User: What surface does this minibinder cover on its target, a fibronectin type-III domain-containing protein from Bacteroides?

Target: MKLNKWLSILMVNCSLLIGFTACDDDDNDSHELSLGAPVLTEIAAPTAIATSDVMVSQQDLDEGTIRVMAYGFCYDISKNPTIYSATVKTLPENGKMEATLTDLADNTVYYVRAFATLYPNGVVYSPEVEVTIGTIAPEPEPETPAE

Starting binder: PSPAEEMAEALFNFFRSRGAEDNEELYRLTYEMLYEAETDEEFEEALDRFSRAAMKVFSYDDFASFLAILEMFLGEENYEYFRRLYREKKALNQ

Predicted complex (target, then binder):
Amino acid sequence: MKLNKWLSILMVNCSLLIGFTACDDDDNDSHELSLGAPVLTEIAAPTAIATSDVMVSQQDLDEGTIRVMAYGFCYDISKNPTIYSATVKTLPENGKMEATLTDLADNTVYYVRAFATLYPNGVVYSPEVEVTIGTIAPEPEPETPAE
Amino acid sequence: PSPAEEMAEALFNFFRSRGAEDNEELYRLTYEMLYEAETDEEFEEALDRFSRAAMKVFSYDDFASFLAILEMFLGEENYEYFRRLYREKKALNQ
Repeated sequence: MKLNKWLSILMVNCSLLIGFTACDDDDNDSHELSLGAPVLTEIAAPTAIATSDVMVSQQDLDEGTIRVMAYGFCYDISKNPTIYSATVKTLPENGKMEATLTDLADNTVYYVRAFATLYPNGVVYSPEVEVTIGTIAPEPEPETPAE
Repeated sequence: PSPAEEMAEALFNFFRSRGAEDNEELYRLTYEMLYEAETDEEFEEALDRFSRAAMKVFSYDDFASFLAILEMFLGEENYEYFRRLYREKKALNQ
């Protein structure tokens, strides 16, 4: 078998991901990380500040029961942005994370989610929020509000 | 455990956690990629077959998580490949 390139890649990355001691111990317990809906402030194209609560046990982080590879925010003009949309990475402090979103177009509606990439479980997302950058009026609604 | 075994375990856990535990094709494609490929070219071809099968199975968010797991094992230098697959998934949902 001659897997020179890919075998080397796997050996290096597995060493970095796993450390040779701990990663098989996540059996049945619901060790959870959750993220609060982003709150957007200081909204002024081309930037806004996003803040989200990070709810996770410090013990789980310290013991490696939960391994977070990245934290941040993702955003797009389409609903359901992912880590492969526009992203900004940050680190939580005192149970909150904050970052400046960049390259925001004026007069544009964006959708924003907080994310945390967990090894090996995948990505956790917050609830999505809609934010208007600038002053565009909402599209007129055909329905009338209740009187 | 070998690097292949570690990657397979992570992927199998992902399939179970996202409701794909009954999809025999995904397990078979994982095995073909990690245990049957004999050259770098065979690995790349098997990776592509596997990723495209996963594209049909997983939701938008779950497919992004699937790609993130692949990137953890296959390295950041492959980011543009994974981003291209994500864009294809996004276009299919349009």

Reply: It covers the target's largely hydrophobic N-terminal helix, including Trp6, Leu10, Cys14 and Leu17, and two loops, one carrying Thr82 and Tyr84, the other Tyr119 and Pro120. Every structure and binding outcome discussed here is a computed prediction rather than a measurement.

User: What happens if the first candidate changes the binder's phenylalanine 73 to tyrosine?

Reply: Phe73, in helix 4, nestles against target Leu10, Cys14, Leu17 and Tyr119, and its backbone hydrogen-bonds to Asn13. The predicted effect is strongly negative, so the starting design stays. The candidate cannot be placed reliably on the target, perhaps because this greasy pocket offers the added hydroxyl no partner.

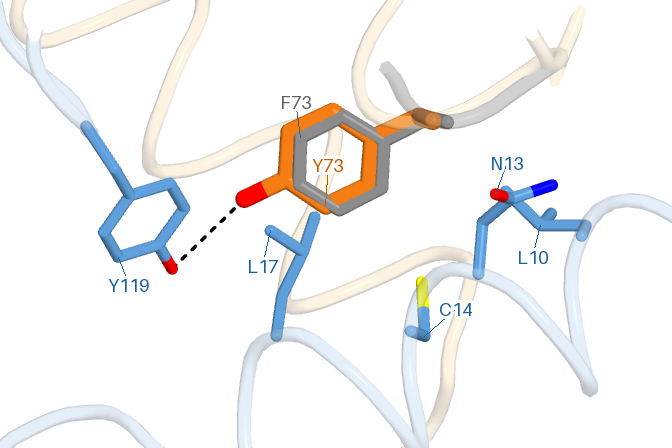
Phenylalanine 73 (gray) to tyrosine (orange), with target Leu10, Asn13, Cys14, Leu17 and Tyr119 in blue. The close-ups each come from a single predicted structure, whose polar contacts are dashed; the text goes by what most predictions agree on, which may be fewer bonds.

User: What about tyrosine 86 to aspartate?

Reply: Tyr86, in helix 5, lies against target Thr82 and Tyr84, hydrogen-bonding to the threonine. This swap has a large positive predicted effect and gives the best design so far. Aspartate keeps both the hydrogen bond and the Tyr84 contact, suggesting that a small polar group serves this loop without the bulk of a ring.

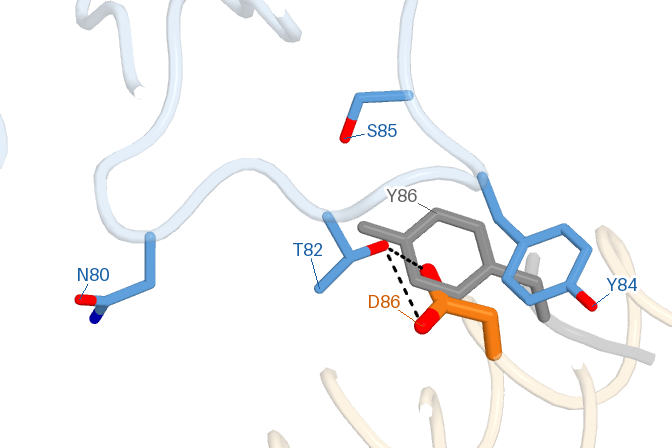
Tyrosine 86 to aspartate, beside target Thr82 and Tyr84.

User: Building on that, how does asparagine 13 to aspartate fare?

Reply: The binder's Asn13, in helix 1, has no consistent contact with the target. The predicted effect is strongly negative, and the swap is dropped. Aspartate hydrogen-bonds to target Tyr119 and touches Pro120, but the binder shifts, losing contacts with Leu10, Leu17 and Ile18 on the target helix. The new bond seems to come at the expense of hydrophobic packing.

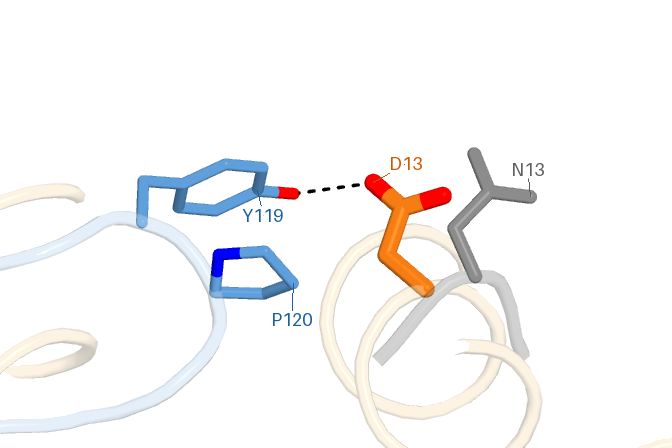
Asparagine 13 to aspartate near target Tyr119 and Pro120, with the old binder overlaid on the new pose.

User: And tyrosine 79 to arginine?

Reply: Tyr79, in helix 5, rests against target Tyr84. Here the predicted effect is positive, and arginine joins the best design so far. It still touches Tyr84 and adds a hydrogen bond to the backbone of target Ile83. Its long stem probably preserves the packing while its tip reaches a polar partner.

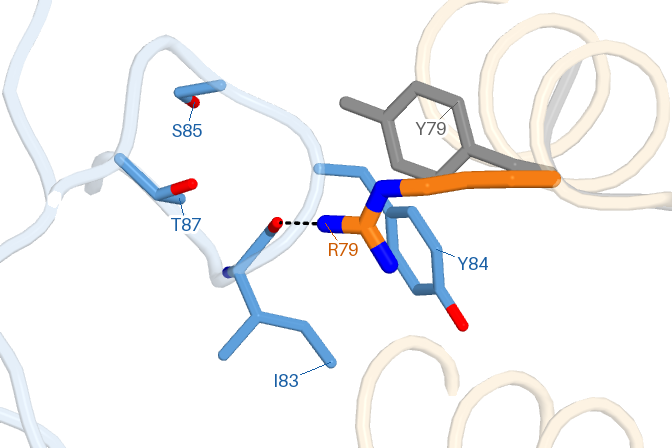
Tyrosine 79 to arginine, with target Ile83 and Tyr84.

User: What if a candidate combines alanine 10 to valine, asparagine 13 to aspartate and asparagine 78 to valine?

Reply: In binder helix 1, Ala10 only grazes target Pro120 and Asn13 has no regular partner, while Asn78 in helix 5 meets target Trp6. Together the swaps have a positive predicted effect, and all three are carried forward. Val10 sits against target Tyr119 and Pro120, Val78 stays on Trp6, and binder Glu6 gains a hydrogen bond to Tyr119. Asp13, damaging alone, now makes no lasting contact. Added hydrophobic packing is a plausible reason, but no single swap can take the credit.

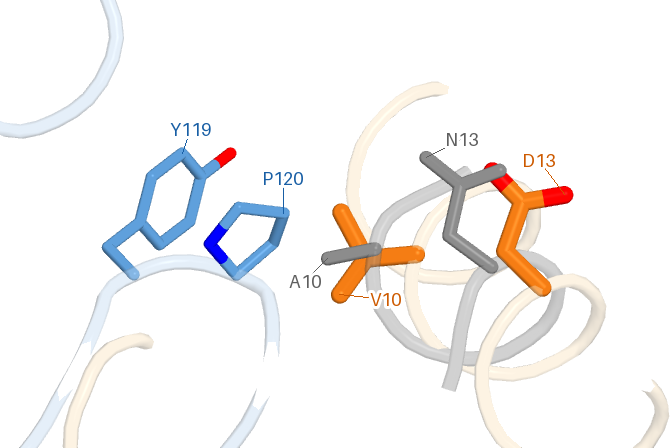
Alanine 10 to valine and asparagine 13 to aspartate, with target Tyr119 and Pro120.

User: How about threonine 39 to isoleucine, tyrosine 60 to threonine and glutamate 77 to tyrosine?

Reply: Thr39, in a binder loop, touches target Met1. Tyr60 in helix 4 covers target Asn80 and Thr82, and Glu77 in helix 5 forms a salt bridge with target Lys5. The combination is strongly negative in the predictions and is discarded. No dependable binding arrangement emerges. Removing the charge pair or the ring at position 60 could be responsible, but the effects cannot be separated.

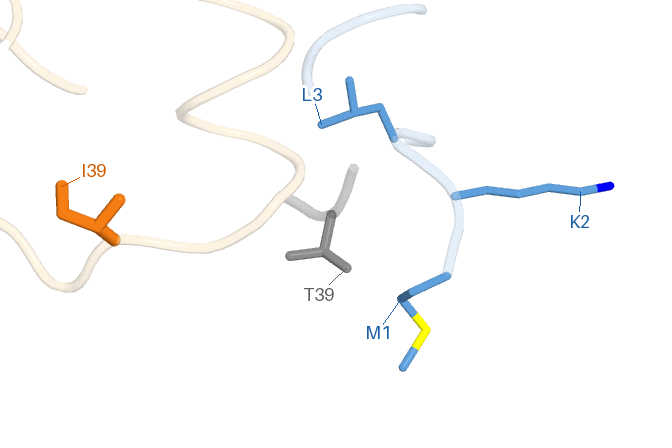
Threonine 39 to isoleucine near target Met1, Lys2 and Leu3, with the candidate overlaid on the earlier pose.

User: What does serine 65 to tyrosine do?

Reply: Ser65, in helix 4, fits against target Gly122 and hydrogen-bonds to the backbone of Val123. A large negative effect is predicted, so serine stays. Tyrosine bonds to the target backbone from Pro120 to Gly122, but binder Arg18 loses its bond to target Asn121, and binder Val10 leaves Tyr119. The ring probably crowds a close-fitting spot and displaces its neighbors.

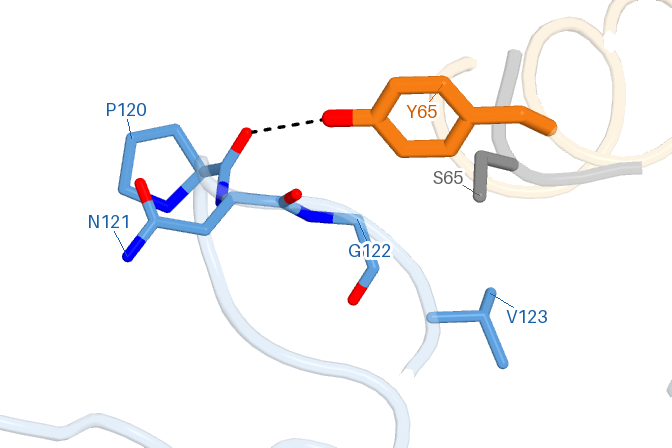
Serine 65 to tyrosine, with target Pro120, Asn121, Gly122 and Val123.

User: And tyrosine 60 to serine, alanine 68 to tryptophan and glutamate 71 to valine?

Reply: All lie in helix 4. Tyr60 contacts target Asn80 and Thr82, while Glu71 and the backbone of Ala68 hydrogen-bond to target Tyr84. Their joint predicted effect is strongly negative, and none is kept. The binder's placement becomes uncertain. Tryptophan may be too bulky, valine cannot replace glutamate's hydrogen bond, and serine offers little packing, so any could contribute.

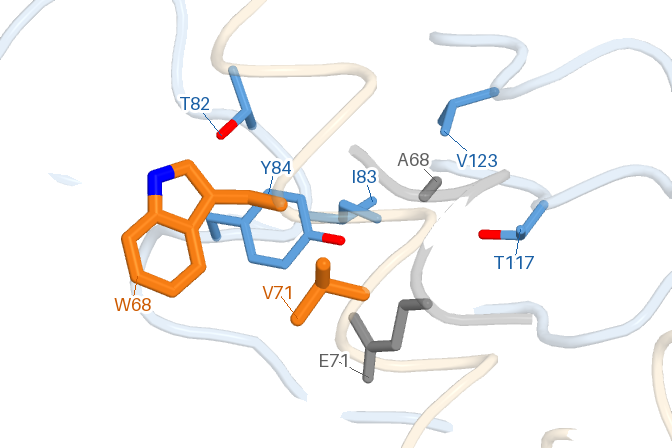
Alanine 68 to tryptophan and glutamate 71 to valine near target Tyr84, with the candidate overlaid on the earlier pose.

User: What comes of phenylalanine 50 to leucine, alanine 68 to serine and arginine 79 to tyrosine?

Reply: Phe50, in helix 3, has no stable target contact. The backbone of Ala68 bonds to target Tyr84, and Arg79 engages target Ile83 and Tyr84. The predicted effect is neutral, leaving the best design so far unchanged. Ser68 keeps the backbone bond, while Tyr79 gives up the bond to Ile83. Binder Arg83 gains one to the backbone of target Tyr84, which may compensate.

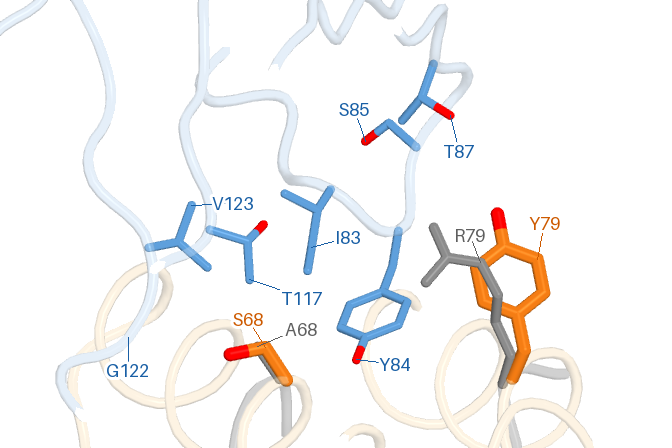
Alanine 68 to serine and arginine 79 to tyrosine, with target Ile83 and Tyr84.

User: How does leucine 74 to tyrosine compare?

Reply: Leu74, in helix 4, leans on target Trp6 and Leu10. Essentially no change is predicted, and leucine is retained. Tyrosine touches the same pair, so this position apparently has room for a ring without benefiting from one.

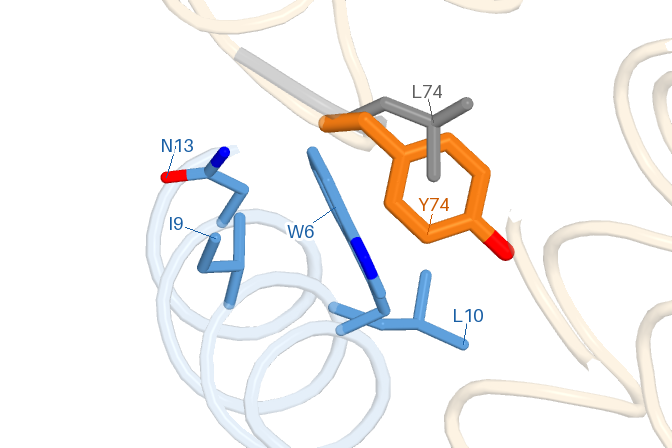
Leucine 74 to tyrosine, beside target Trp6 and Leu10.

User: What about glutamate 38 to serine?

Reply: Glu38, in a loop, only brushes target Met1, Lys2 and Leu3. The swap is predicted to be neutral and is not adopted. Serine just skims target Asn4, which suggests that neither side chain contributes much at this edge.

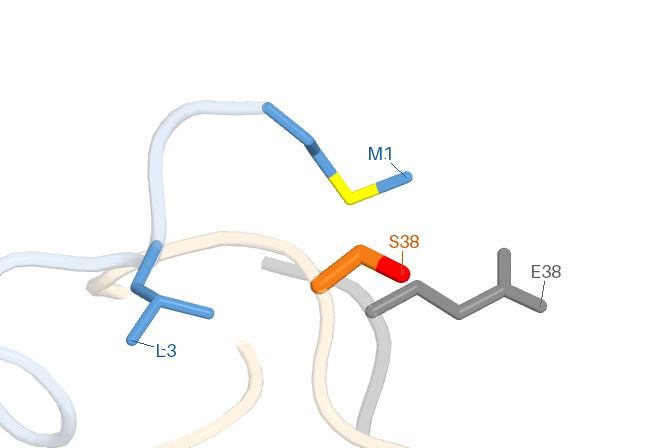
Glutamate 38 to serine, with target Met1 and Leu3.

User: And aspartate 40 to glycine?

Reply: Asp40, in helix 3, hydrogen-bonds to the backbone of target Asn4, Lys5 and Trp6, as aspartates often do at the start of a helix. The predicted effect is neutral, and aspartate remains. Glycine loses those bonds and hardly reaches Asn4 and Trp6. The contacts do not explain why this costs so little.

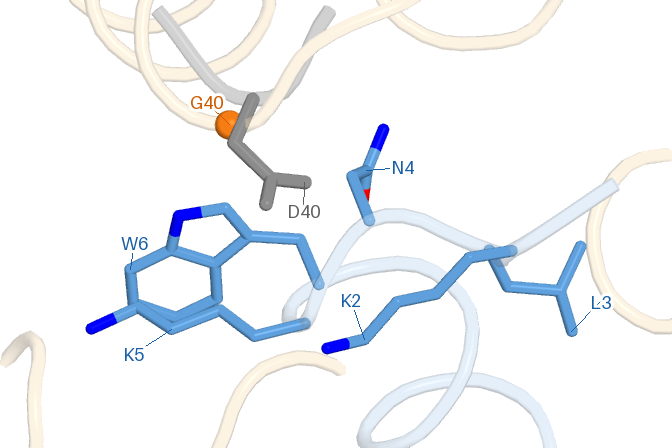
Aspartate 40 to glycine, with target Asn4, Lys5 and Trp6.

User: What follows from methionine 72 to valine?

Reply: The binder's Met72, in helix 4, reaches target Leu17, Met69 and Tyr119. The predicted effect is negative, so methionine is kept. Valine has the same partners, although binder Ile69 loses touch with target Gly122. A short, branched side chain may fill the space less well, and valine is generally less favorable in helices.

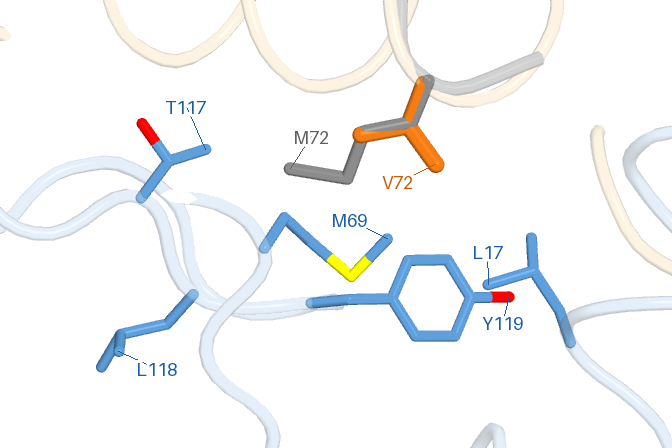
Methionine 72 to valine, among target Leu17, Met69 and Tyr119.

User: Suppose a candidate has phenylalanine 73 to leucine, arginine 79 to alanine and aspartate 86 to asparagine?

Reply: Phe73 occupies the pocket of target Leu10, Cys14, Leu17 and Tyr119. Arg79 and Asp86 both touch target Tyr84, bonding to Ile83 and Thr82 respectively. This set has a negative predicted effect and is left behind. Leu73 no longer reaches Cys14 or Leu17, and Ala79 loses the Ile83 bond and most contact with Tyr84, while Asn86 keeps its partners. The two smaller side chains are plausible causes, though neither is tested alone.

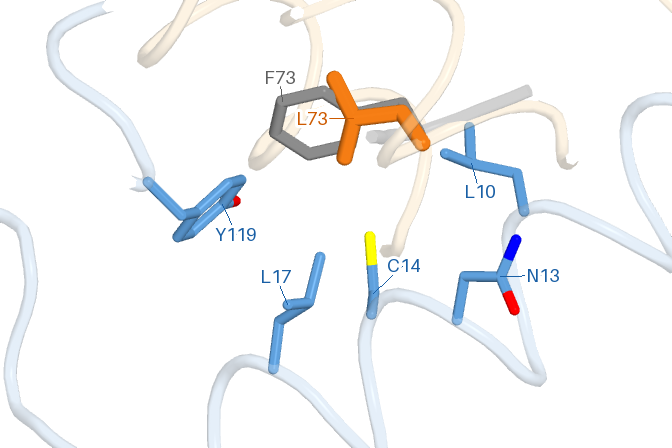
Phenylalanine 73 to leucine, with target Leu10, Cys14, Leu17 and Tyr119.

User: How about aspartate 40 to tyrosine, glycine 75 to tryptophan and aspartate 86 to phenylalanine?

Reply: Asp40 bonds to the start of the target helix, Gly75 in a loop lightly touches target Ile9 and Asn13, and Asp86 bonds to target Thr82. The predicted effect is large and negative, so the best design so far stands. Trp75 settles against Ile9, but Tyr40 finds no consistent partner and Phe86 cannot make the Thr82 hydrogen bond. Binder Glu44 also loses its bond to target Trp6. The added rings may fail to repay the lost polar contacts.

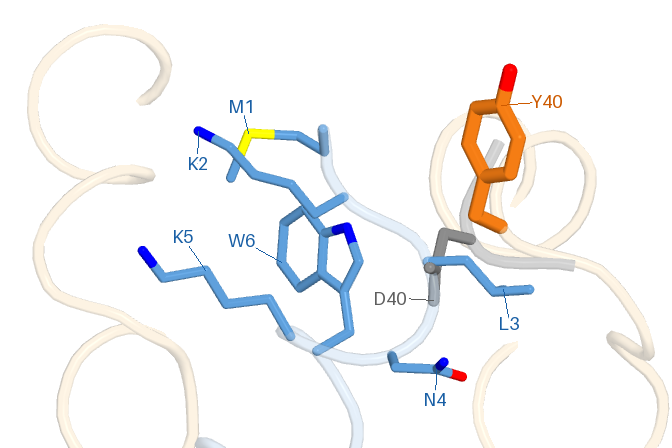
Aspartate 40 to tyrosine, with target Met1 through Trp6.

User: And proline 3 to methionine?

Reply: Pro3, early in helix 1, lies against target Leu10, Met11 and Cys14. The prediction comes out neutral, and proline stays. Methionine meets the same residues, so either nonpolar side chain seems to suit this patch.

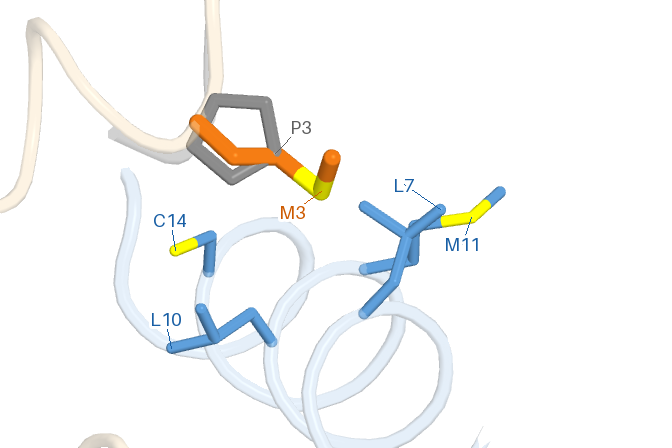
Proline 3 to methionine, with target Leu10, Met11 and Cys14.

User: Which design is best overall?

Reply: It is the one carrying alanine 10 to valine, asparagine 13 to aspartate, asparagine 78 to valine, tyrosine 79 to arginine and tyrosine 86 to aspartate. Relative to the start, the predicted effect is strongly positive, and the interface is modelled with confidence.

Final binder: PSPAEEMAEVLFDFFRSRGAEDNEELYRLTYEMLYEAETDEEFEEALDRFSRAAMKVFSYDDFASFLAILEMFLGEEVREYFRRLDREKKALNQ

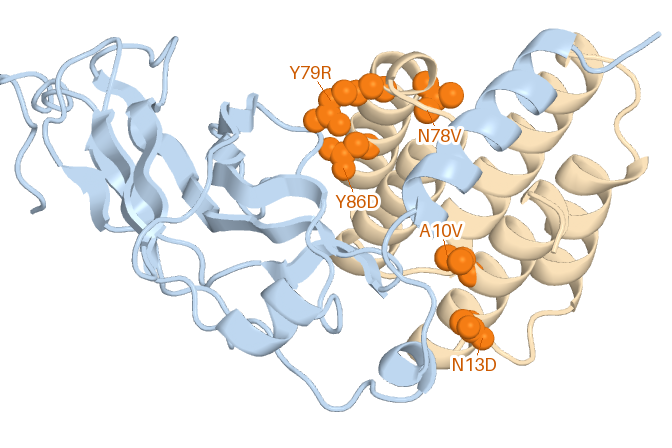
The final complex, with the target pale blue, the binder pale orange and side chains that differ from the start as orange spheres.

User: What does this target want from a binder?

Reply: The predictions favor a well-fitted hydrophobic center on binder helix 4, with Phe73 and flexible Met72 against target Leu17 and Tyr119. Nearby, they favor nonpolar Val10 by target Pro120 and Val78 by target Trp6, though these are only tested together with Asp13.

At the target's Thr82 to Tyr84 loop, they favor side chains that both pack and hydrogen-bond: a small aspartate at binder position 86 and, less decisively, a long arginine at 79. Binder Tyr60, Glu71 and Glu77 appear worth keeping, as does a small residue at 68, on evidence from combined swaps only. Binder positions 3, 38 and 74 tolerate the replacements tried, and 40 accepts glycine.

The predictions disfavor a hydroxyl on the binder's ring at 73, valine at 72, a bulky ring in place of Ser65, and Asp13 without the accompanying valines. More broadly, they favor new hydrogen bonds that leave the binder's central packing intact.